Reshaping an antibody against a Kineococcus BON domain-containing protein

Target, possibly one domain of the protein: MEPLIVQRLRDAAEDRRVDPDRTADVTLHLIGGRSLTGSVLAVEDGAAYLDLTGVPTVVDLTTIVAAD

Starting antibody Fv: VH: EVQLQQSGAELVKPGASVKLSCTASGFSITEFSMHWVKQRPEQGLEWIGRIYPSGGSIKYDPKFQGKATITADTSSNTAYLQLSSLTSEDTAVYYCARGFFFNYWGQGTTLTVSS VL: DIVLTQSQKFMSTSVGDRVSVTCKASQNKGSFMAWYQQKPGQSPKALIYSNTNRYSGVPDRFTGSGSGTDFTLTISNVQSEDLAEYFCQQTSPDYSTFGGGTKLEIK

Computed backbone of the complex, before any changes:
């Protein structure tokens, strides 16, 4: 987990709170090669909270190797 | 250690305003959402609203629009709930809570509105 | 807006039993569900977040389950200290609601 990744996700959550219609989804690349794409709802307490097309998903920040 | 310390009990008259405080320790309120919840014995828990102090984004339940004003002071690490035009329906315990899942709660502030 | 209904206001059980507290959402909008325990005279305590995840320190006899609009908190091997009121909650960045609560009594 990189500090720049966490800040990227926090910025995405804030952008969504300001203007959800103009905020692009984020793709998270996880340890083990999995990827998740969705809107970032919040970043708190060591976790990212995502909406994956209506499926609420919690991701441990330490499992994220990249975000784009 | 994470703690939310709320201001003391209030006894106020109808028509007045009151400002309740919630001071955080062990974390910065700029890293979390801060929420206010009202509890009356027969009405359960009612979400009032929340603030994201970092960006200043505030949302209220429609029932509390015009009644509640939520603010924060990041330099004192404190969230505030102001209630205006008080009536007996505002008599309740008020909690602050931290985070998207309300993982820490303050001890509650009892507000009594009485003539 | 999502309305959460806990249809049982009161439940009575015995130590060692298994009990299920139900919560129905009026719609499924991708919101996160949580469960709270409130003992008499205390603040609510978080038990479950994101439908099924237990917080650290919460006994494993507490289990969150469900999807869509139907959610359940199951307490296995009920203990006398589980006497409390239990609330479900849905939460999103812009809005949150609580169920009406279920008071659990231990015979």
């Amino acid at each position: 987990m990189e500090p720049l990744i966490v800040q990227r996700l926090r910025d995405a959550a804030e952008d969504r709170r300001v203007d959800p219609d103009r905020t692009a989804d984020v793709t998270l690349h996880l340890i083990g090669g999995r990827s998740l794409t969705g809107s970032v709802l919040a970043v708190e307490d060591g976790a990212a909270y995502l909406d994956l097309t209506g499926v609420p998903t919690v991701v441990d920040l330490t499992t994220i190797v990249a975000a784009d | 250690e994470v703690q939310l310390q709320q201001s003391g009990a209030e006894l106020v008259k109808p028509g007045a305003s009151v400002k309740l405080s919630c001071t955080a320790s062990g974390f910065s309120i700029t890293e979390f959402s801060m929420h206010w919840v009202k509890q009356r014995p027969e009405q359960g828990l009612e979400w009032i609203g929340r603030i994201y102090p970092s960006g200043g984004s505030i949302k209220y339940d429609p029932k509390f629009q015009g009644k509640a004003t939520i603010t924060a002071d990041t330099s004192s690490n404190t969230a505030y709930l102001q209630l205006s035009s008080l009536t007996s329906e505002d008599t309740a315990v008020y909690y602050c809570a931290r985070g998207f899942f309300f993982n820490y709660w303050g001890q509650g502030t009892t507000l009594t509105v009485s003539s | 807006d999502i309305v959460l209904t806990q249809s049982q206001k009161f439940m009575s059980t015995s130590v060692g039993d298994r009990v299920s507290v139900t919560c129905k959402a009026s719609q499924n909008k991708g919101s996160f569900m949580a469960w709270y325990q409130q003992k008499p005279g205390q603040s609510p305590k978080a038990l479950i977040y994101s439908n099924t995840n237990r917080y650290s320190g919460v006994p494993d006899r507490f289990t969150g389950s469900g999807s869509g609009t139907d959610f359940t908190l199951t307490i296995s091997n009920v203990q006398s200290e589980d006497l409390a009121e239990y609330f479900c909650q849905q939460t999103s960045p812009d809005y949150s609601t609580f169920g009406g609560g279920t008071k659990l009594e231990i015979k």

The target site combines a largely hydrophobic patch on its strands (Leu41, Tyr49, Pro56, Val58), acidic residues (Glu44, Asp45, Asp51) and a helix carrying Glu14, Arg16 and Arg17. Every structure and binding effect here is computed, not measured.

Antibody residues carry H: or L: for heavy or light, numbered sequentially along each chain; target residues have no prefix. Each variant is built from the baseline, the best design so far. The starting antibody cannot be placed on the target with confidence.

Problem: Say we introduce L:Phe32→Pro in the first light-chain loop, whose contacts are unknown. Gain, loss, or no real change in binding?

Solution: A predicted loss. Placement stays uncertain, so contacts cannot explain it.

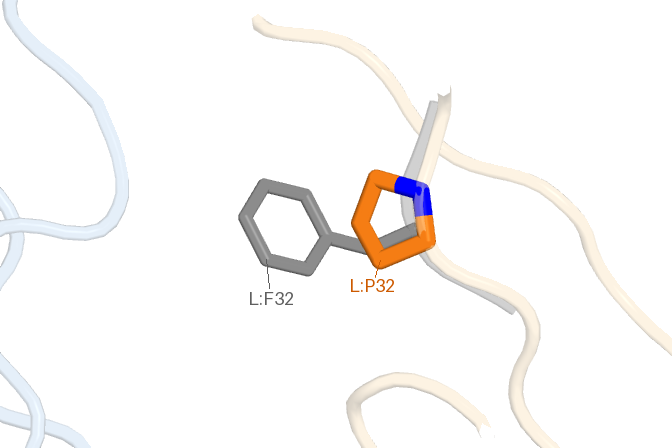
L:Phe32→Pro with the old binder overlaid on the new pose, old side chain gray and new orange; target residues, blue elsewhere, are too distant to draw. Dashes in these pictures mark polar contacts in a single prediction; the discussion ignores those that don't recur across predictions.

Problem: H:Tyr52→Asp + L:Tyr55→His replaces a tyrosine in each chain's second loop, neither with known contacts. Is binding up, down, or flat?

Solution: Down, in the prediction, again with no reliable structure to say why.

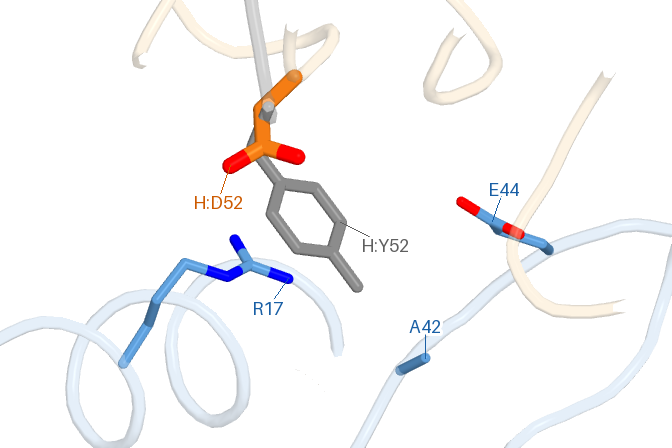
H:Tyr52→Asp with target Arg17, Ala42 and Glu44.

Problem: Would H:Glu31→Ser + L:Ser92→Tyr, in the first heavy and third light loops, be a gain or a loss? Neither has known contacts.

Solution: A predicted gain, and the new baseline. The antibody now docks convincingly: L:Tyr92 rests against Leu41 and hydrogen-bonds to Asp51, while H:Ser31 grazes Glu44. Tyrosine may suit this mixed surface, and serine may relieve repulsion between acids, but their contributions cannot be separated.

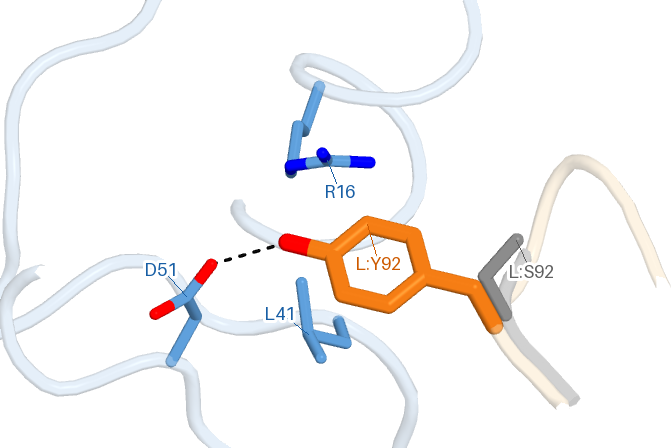
L:Ser92→Tyr with target Arg16, Leu41 and Asp51.

Problem: Is binding preserved, improved, or reduced following L:Ser31→Ile + L:Phe32→Ser? The serine brushes Pro56; the phenylalanine lies across Leu41, Tyr49, Pro56 and Thr57.

Solution: Greatly reduced, the model suggests, and placement becomes uncertain. Stripping the ring from the hydrophobic patch is a plausible cause, though isoleucine may contribute.

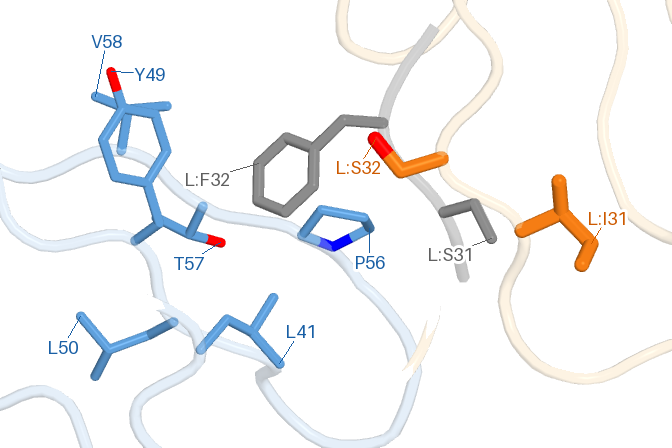
L:Ser31→Ile + L:Phe32→Ser with target Leu41, Tyr49 and Pro56.

Problem: If we swap in H:Ser57→Asn, where serine just reaches Arg17, does the antibody hold on any differently?

Solution: Yes, it is predicted to hold on better, and becomes the baseline. Asparagine settles against Arg17, probably helped by its longer polar side chain.

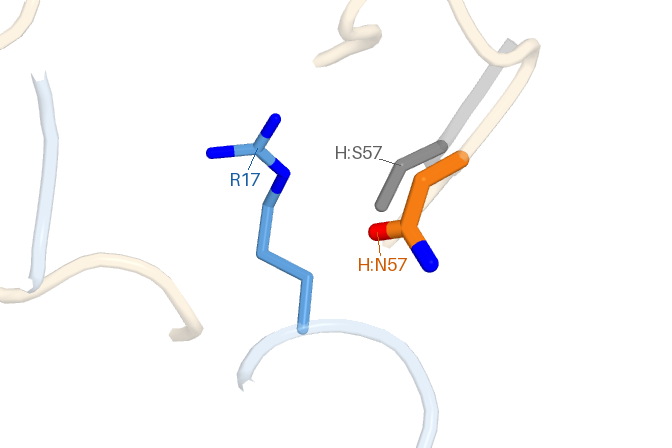
H:Ser57→Asn with target Arg17.

Problem: Does H:Gly55→Leu, at a glycine that skims Glu14, undermine what the baseline does well?

Solution: Yes, predicted binding falls sharply, with no dependable docking. Leucine may crowd the helix or strain a loop that needs glycine's flexibility.

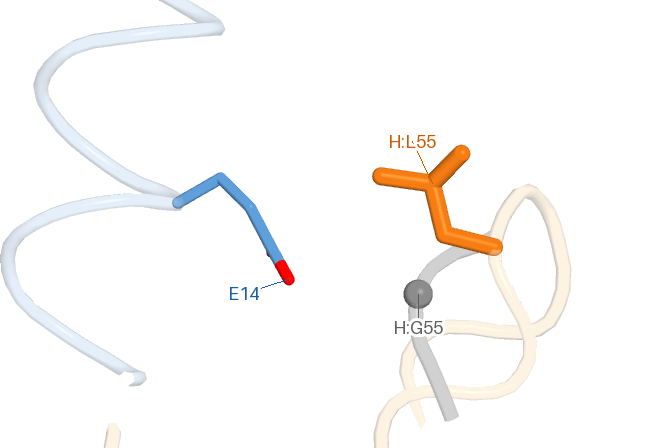
H:Gly55→Leu with target Glu14.

Problem: Say we introduce L:Ser31→Gly + L:Phe32→Trp, altering the serine near Pro56 and the ring on the hydrophobic patch. Gain, loss, or no real change?

Solution: A large predicted loss, leaving the antibody's position unclear. The bigger ring may fit poorly, or glycine may loosen the loop.

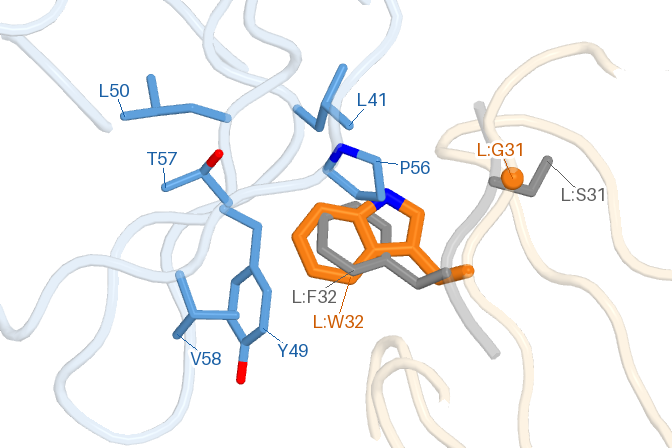
L:Ser31→Gly + L:Phe32→Trp with target Leu41, Tyr49 and Pro56.

Problem: Up, down, or flat: binding after H:Phe32→Tyr + H:Tyr52→Asp? The phenylalanine meets Glu44 and Asp45, and the original tyrosine leans on Arg17.

Solution: Far down, by prediction, without a trustworthy pose. Aspartate's charge may be a poor substitute for a ring against arginine, but the added hydroxyl on H:Tyr32 could also be responsible.

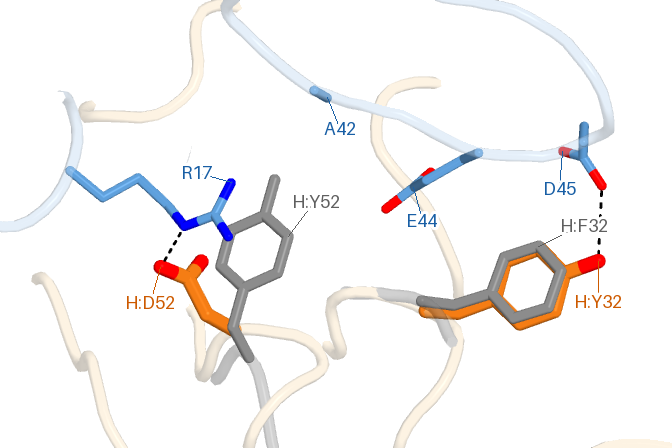
H:Phe32→Tyr + H:Tyr52→Asp with target Arg17, Glu44 and Asp45.

Problem: Would L:Phe32→Trp + L:Tyr92→Ser be a gain or a loss? Both existing rings touch Leu41, and the tyrosine bonds to Asp51.

Solution: A large computed loss, and docking turns uncertain. Serine probably cannot span Leu41 and Asp51, and tryptophan may add to the damage.

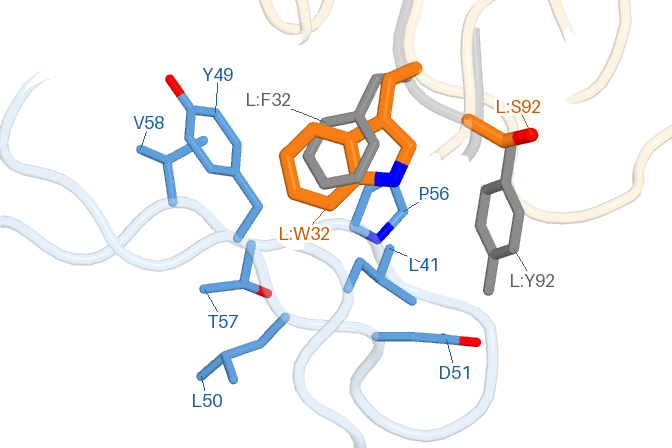
L:Phe32→Trp + L:Tyr92→Ser with target Leu41, Tyr49 and Asp51.

Problem: Is binding preserved, improved, or reduced following H:Phe32→Leu + H:Phe101→Met? The first ring contacts Glu44 and Asp45; the second, in the third heavy loop, contacts Tyr49.

Solution: Greatly improved in the model, making this the baseline. Leucine keeps Glu44, methionine keeps Tyr49, and L:Phe32 now also reaches Leu50. Yet H:Ser33 loses its hydrogen bonds to Glu44, and H:Asn57 no longer rests on Arg17. Slimmer side chains may seat the antibody better, though neither change can be credited alone.

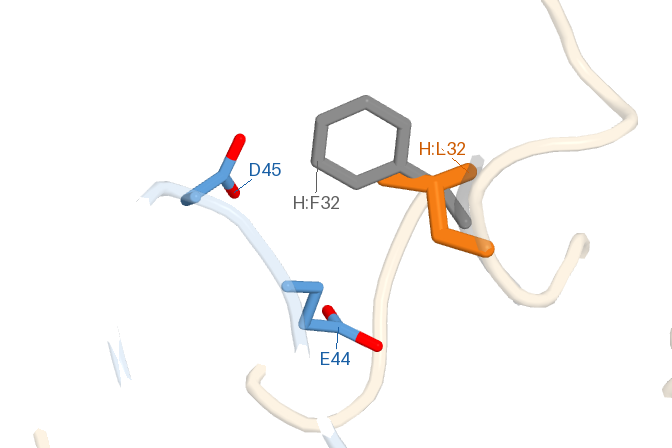
H:Phe32→Leu with target Glu44 and Asp45.

Problem: If we swap in L:Phe32→Trp + L:Thr52→Ser, does the hold differ? The phenylalanine covers the hydrophobic patch; the threonine has no lasting target contact.

Solution: Yes, the predicted hold weakens. Tryptophan trades Leu50 for Val58, and L:Tyr92 stops nestling against Leu41 and Asp51, suggesting that the larger ring disturbs its neighbor.

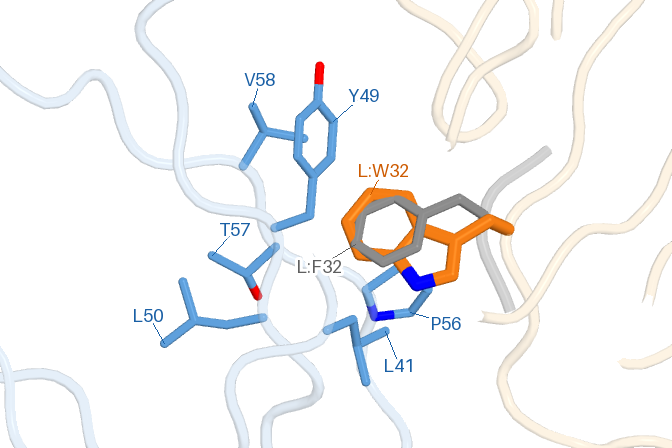
L:Phe32→Trp with target Leu41, Leu50 and Val58.

Problem: Does L:Pro93→Phe, replacing a third-loop proline that sits against Leu41, undermine the baseline?

Solution: Yes, predicted binding drops. Phenylalanine meets Arg16, Arg17 and Pro20 instead, which apparently cannot make up for losing the Leu41 contact or proline's rigidity.

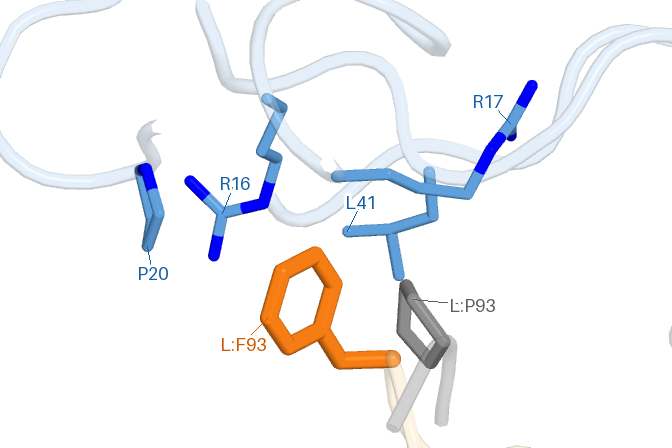
L:Pro93→Phe with target Arg16, Arg17, Pro20 and Leu41.

Problem: Say we introduce H:Leu32→Phe + L:Phe32→Trp, at residues touching Glu44 and the hydrophobic patch respectively. Gain, loss, or no real change?

Solution: A large predicted loss, with no credible placement. Extra bulk at both positions may prevent close seating.

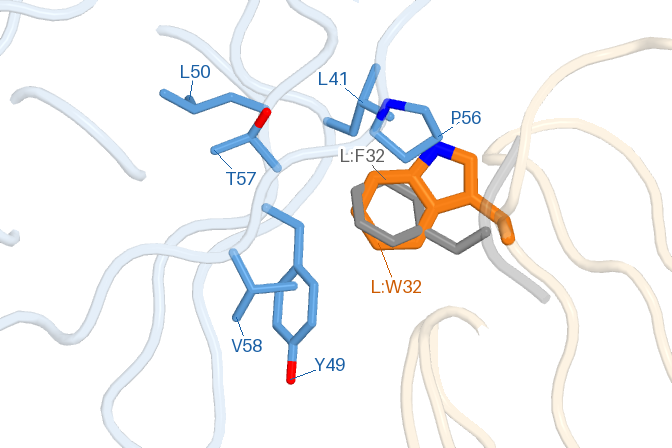
L:Phe32→Trp with target Leu41, Tyr49 and Pro56.

Problem: Up, down, or flat: binding after L:Ser31→Gly + L:Phe32→Trp on the present baseline? Serine still grazes Pro56, and phenylalanine's patch now includes Leu50.

Solution: Down, as modelled. Glycine still brushes Pro56, but tryptophan misses Thr57, and L:Tyr92 loses Leu41 and Asp51, hydrogen bond included. Crowding between the rings again seems likely.

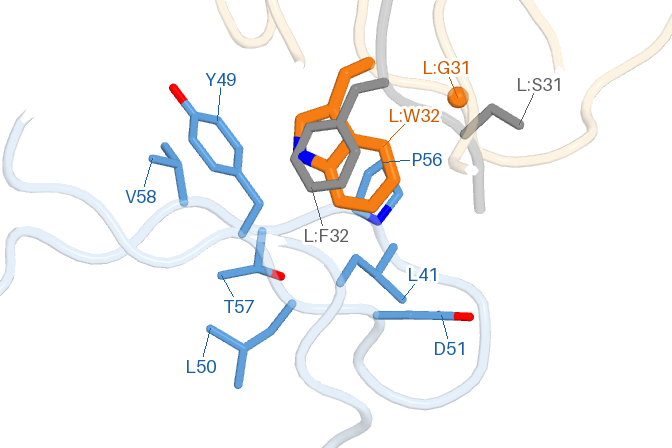
L:Ser31→Gly + L:Phe32→Trp with target Leu41, Asp51 and Pro56.

Problem: Would L:Ser31→Gly alone, at that glancing contact with Pro56, be a gain or a loss?

Solution: Neither one: predicted binding is about the same, and the baseline stays. The Pro56 contact survives, although L:Phe32 slips off Leu50 and L:Tyr92 sits less snugly on Asp51. This points to tryptophan as the previous variant's liability.

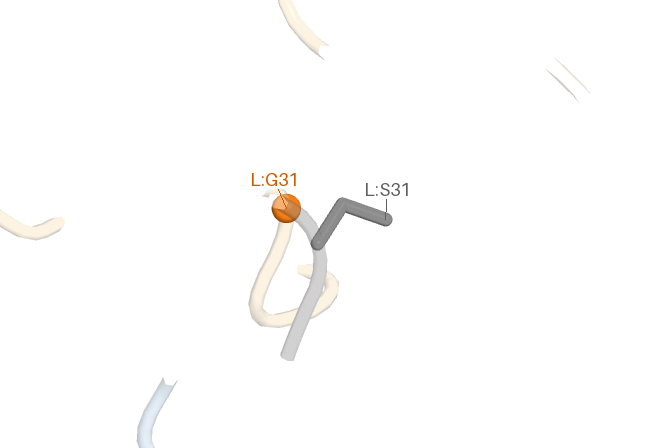
L:Ser31→Gly, with no target residue near enough to draw.

Problem: Is binding preserved, improved, or reduced following L:Ser50→Leu + L:Pro93→Ala? The second-loop serine touches Val58, and the proline touches Leu41.

Solution: Sharply reduced, by prediction. Leucine adds Pro56, but alanine makes no steady contact, L:Phe32 loses Leu50, and L:Tyr92 loses Leu41 and its Asp51 hydrogen bond. Proline may brace the third loop, or leucine may push the light chain aside.

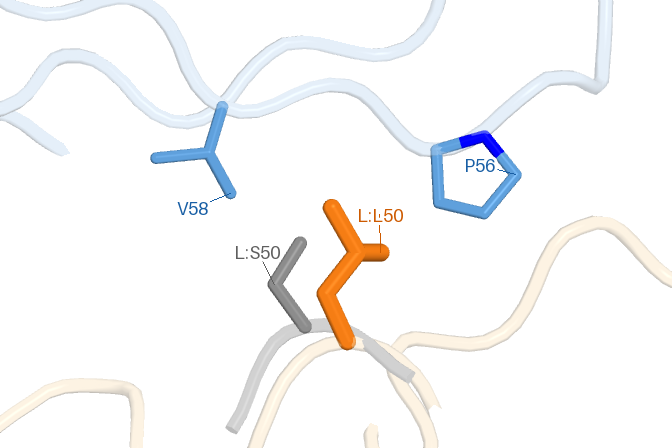
L:Ser50→Leu with target Pro56 and Val58.

Problem: If we swap in H:Asn103→Asp + L:Phe32→Trp, does the hold differ? The asparagine hydrogen-bonds to Asp45, while the phenylalanine covers the hydrophobic patch.

Solution: Yes, the predicted hold is far weaker. H:Asp103 leaves Asp45, and H:Arg98 loses its salt bridge there, plausibly because the acids repel. Tryptophan gives up Leu41 and Leu50 for Val58, L:Tyr92 loses Leu41 and its Asp51 bond, and H:Arg50 approaches the like-charged Arg17. New hydrogen bonds from H:Ser31 to Asp45's backbone and H:Ser33 to Glu44 apparently cannot compensate. Both changes may contribute.

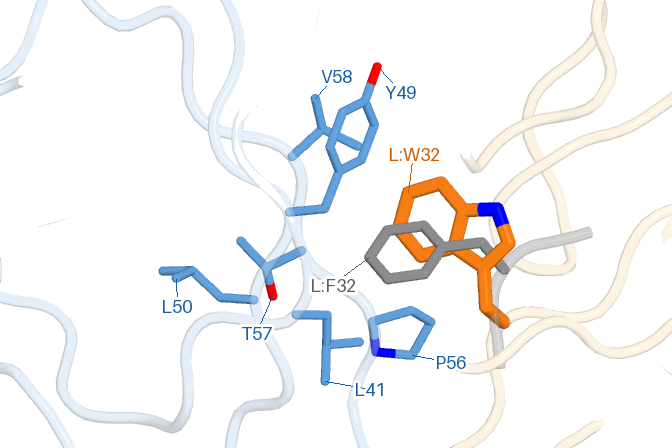
L:Phe32→Trp with target Leu41, Tyr49 and Val58.

The best design carries H:Glu31→Ser + H:Phe32→Leu + H:Ser57→Asn + H:Phe101→Met + L:Ser92→Tyr. It has a confidently modelled interface and is predicted to bind far better than the start.

Final sequence: VH: EVQLQQSGAELVKPGASVKLSCTASGFSITSLSMHWVKQRPEQGLEWIGRIYPSGGNIKYDPKFQGKATITADTSSNTAYLQLSSLTSEDTAVYYCARGFMFNYWGQGTTLTVSS VL: DIVLTQSQKFMSTSVGDRVSVTCKASQNKGSFMAWYQQKPGQSPKALIYSNTNRYSGVPDRFTGSGSGTDFTLTISNVQSEDLAEYFCQQTYPDYSTFGGGTKLEIK

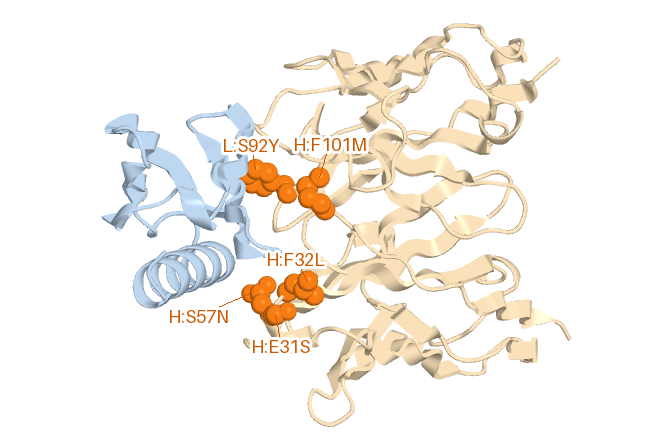
The final complex, target pale blue and antibody pale orange, with side chains that differ from the start as orange spheres.

On the light chain, the predictions favor a close fit around target Leu41: L:Phe32 across the hydrophobic patch, compact L:Pro93 alongside, and L:Tyr92 supplying both a ring and hydrogen bonds to Arg16 and Asp51. Small L:Ser50 meets Val58.

On the heavy chain, they favor positive H:Arg98 and neutral, polar H:Asn103 facing Asp45, and aromatic H:Tyr52 against Arg17. H:Phe100, never varied, covers Leu41, Ala42 and Tyr49 and makes a backbone hydrogen bond with Glu44. The nonaromatic pair H:Leu32 and H:Met101 is preferred to phenylalanines at Glu44 and Tyr49.

The predictions argue against tryptophan in place of L:Phe32, bulk at H:Gly55 or L:Pro93 and, less certainly, aspartate at H:Tyr52 or H:Asn103. Above all, they favor keeping the cluster around Leu41 intact over reaching for new contacts.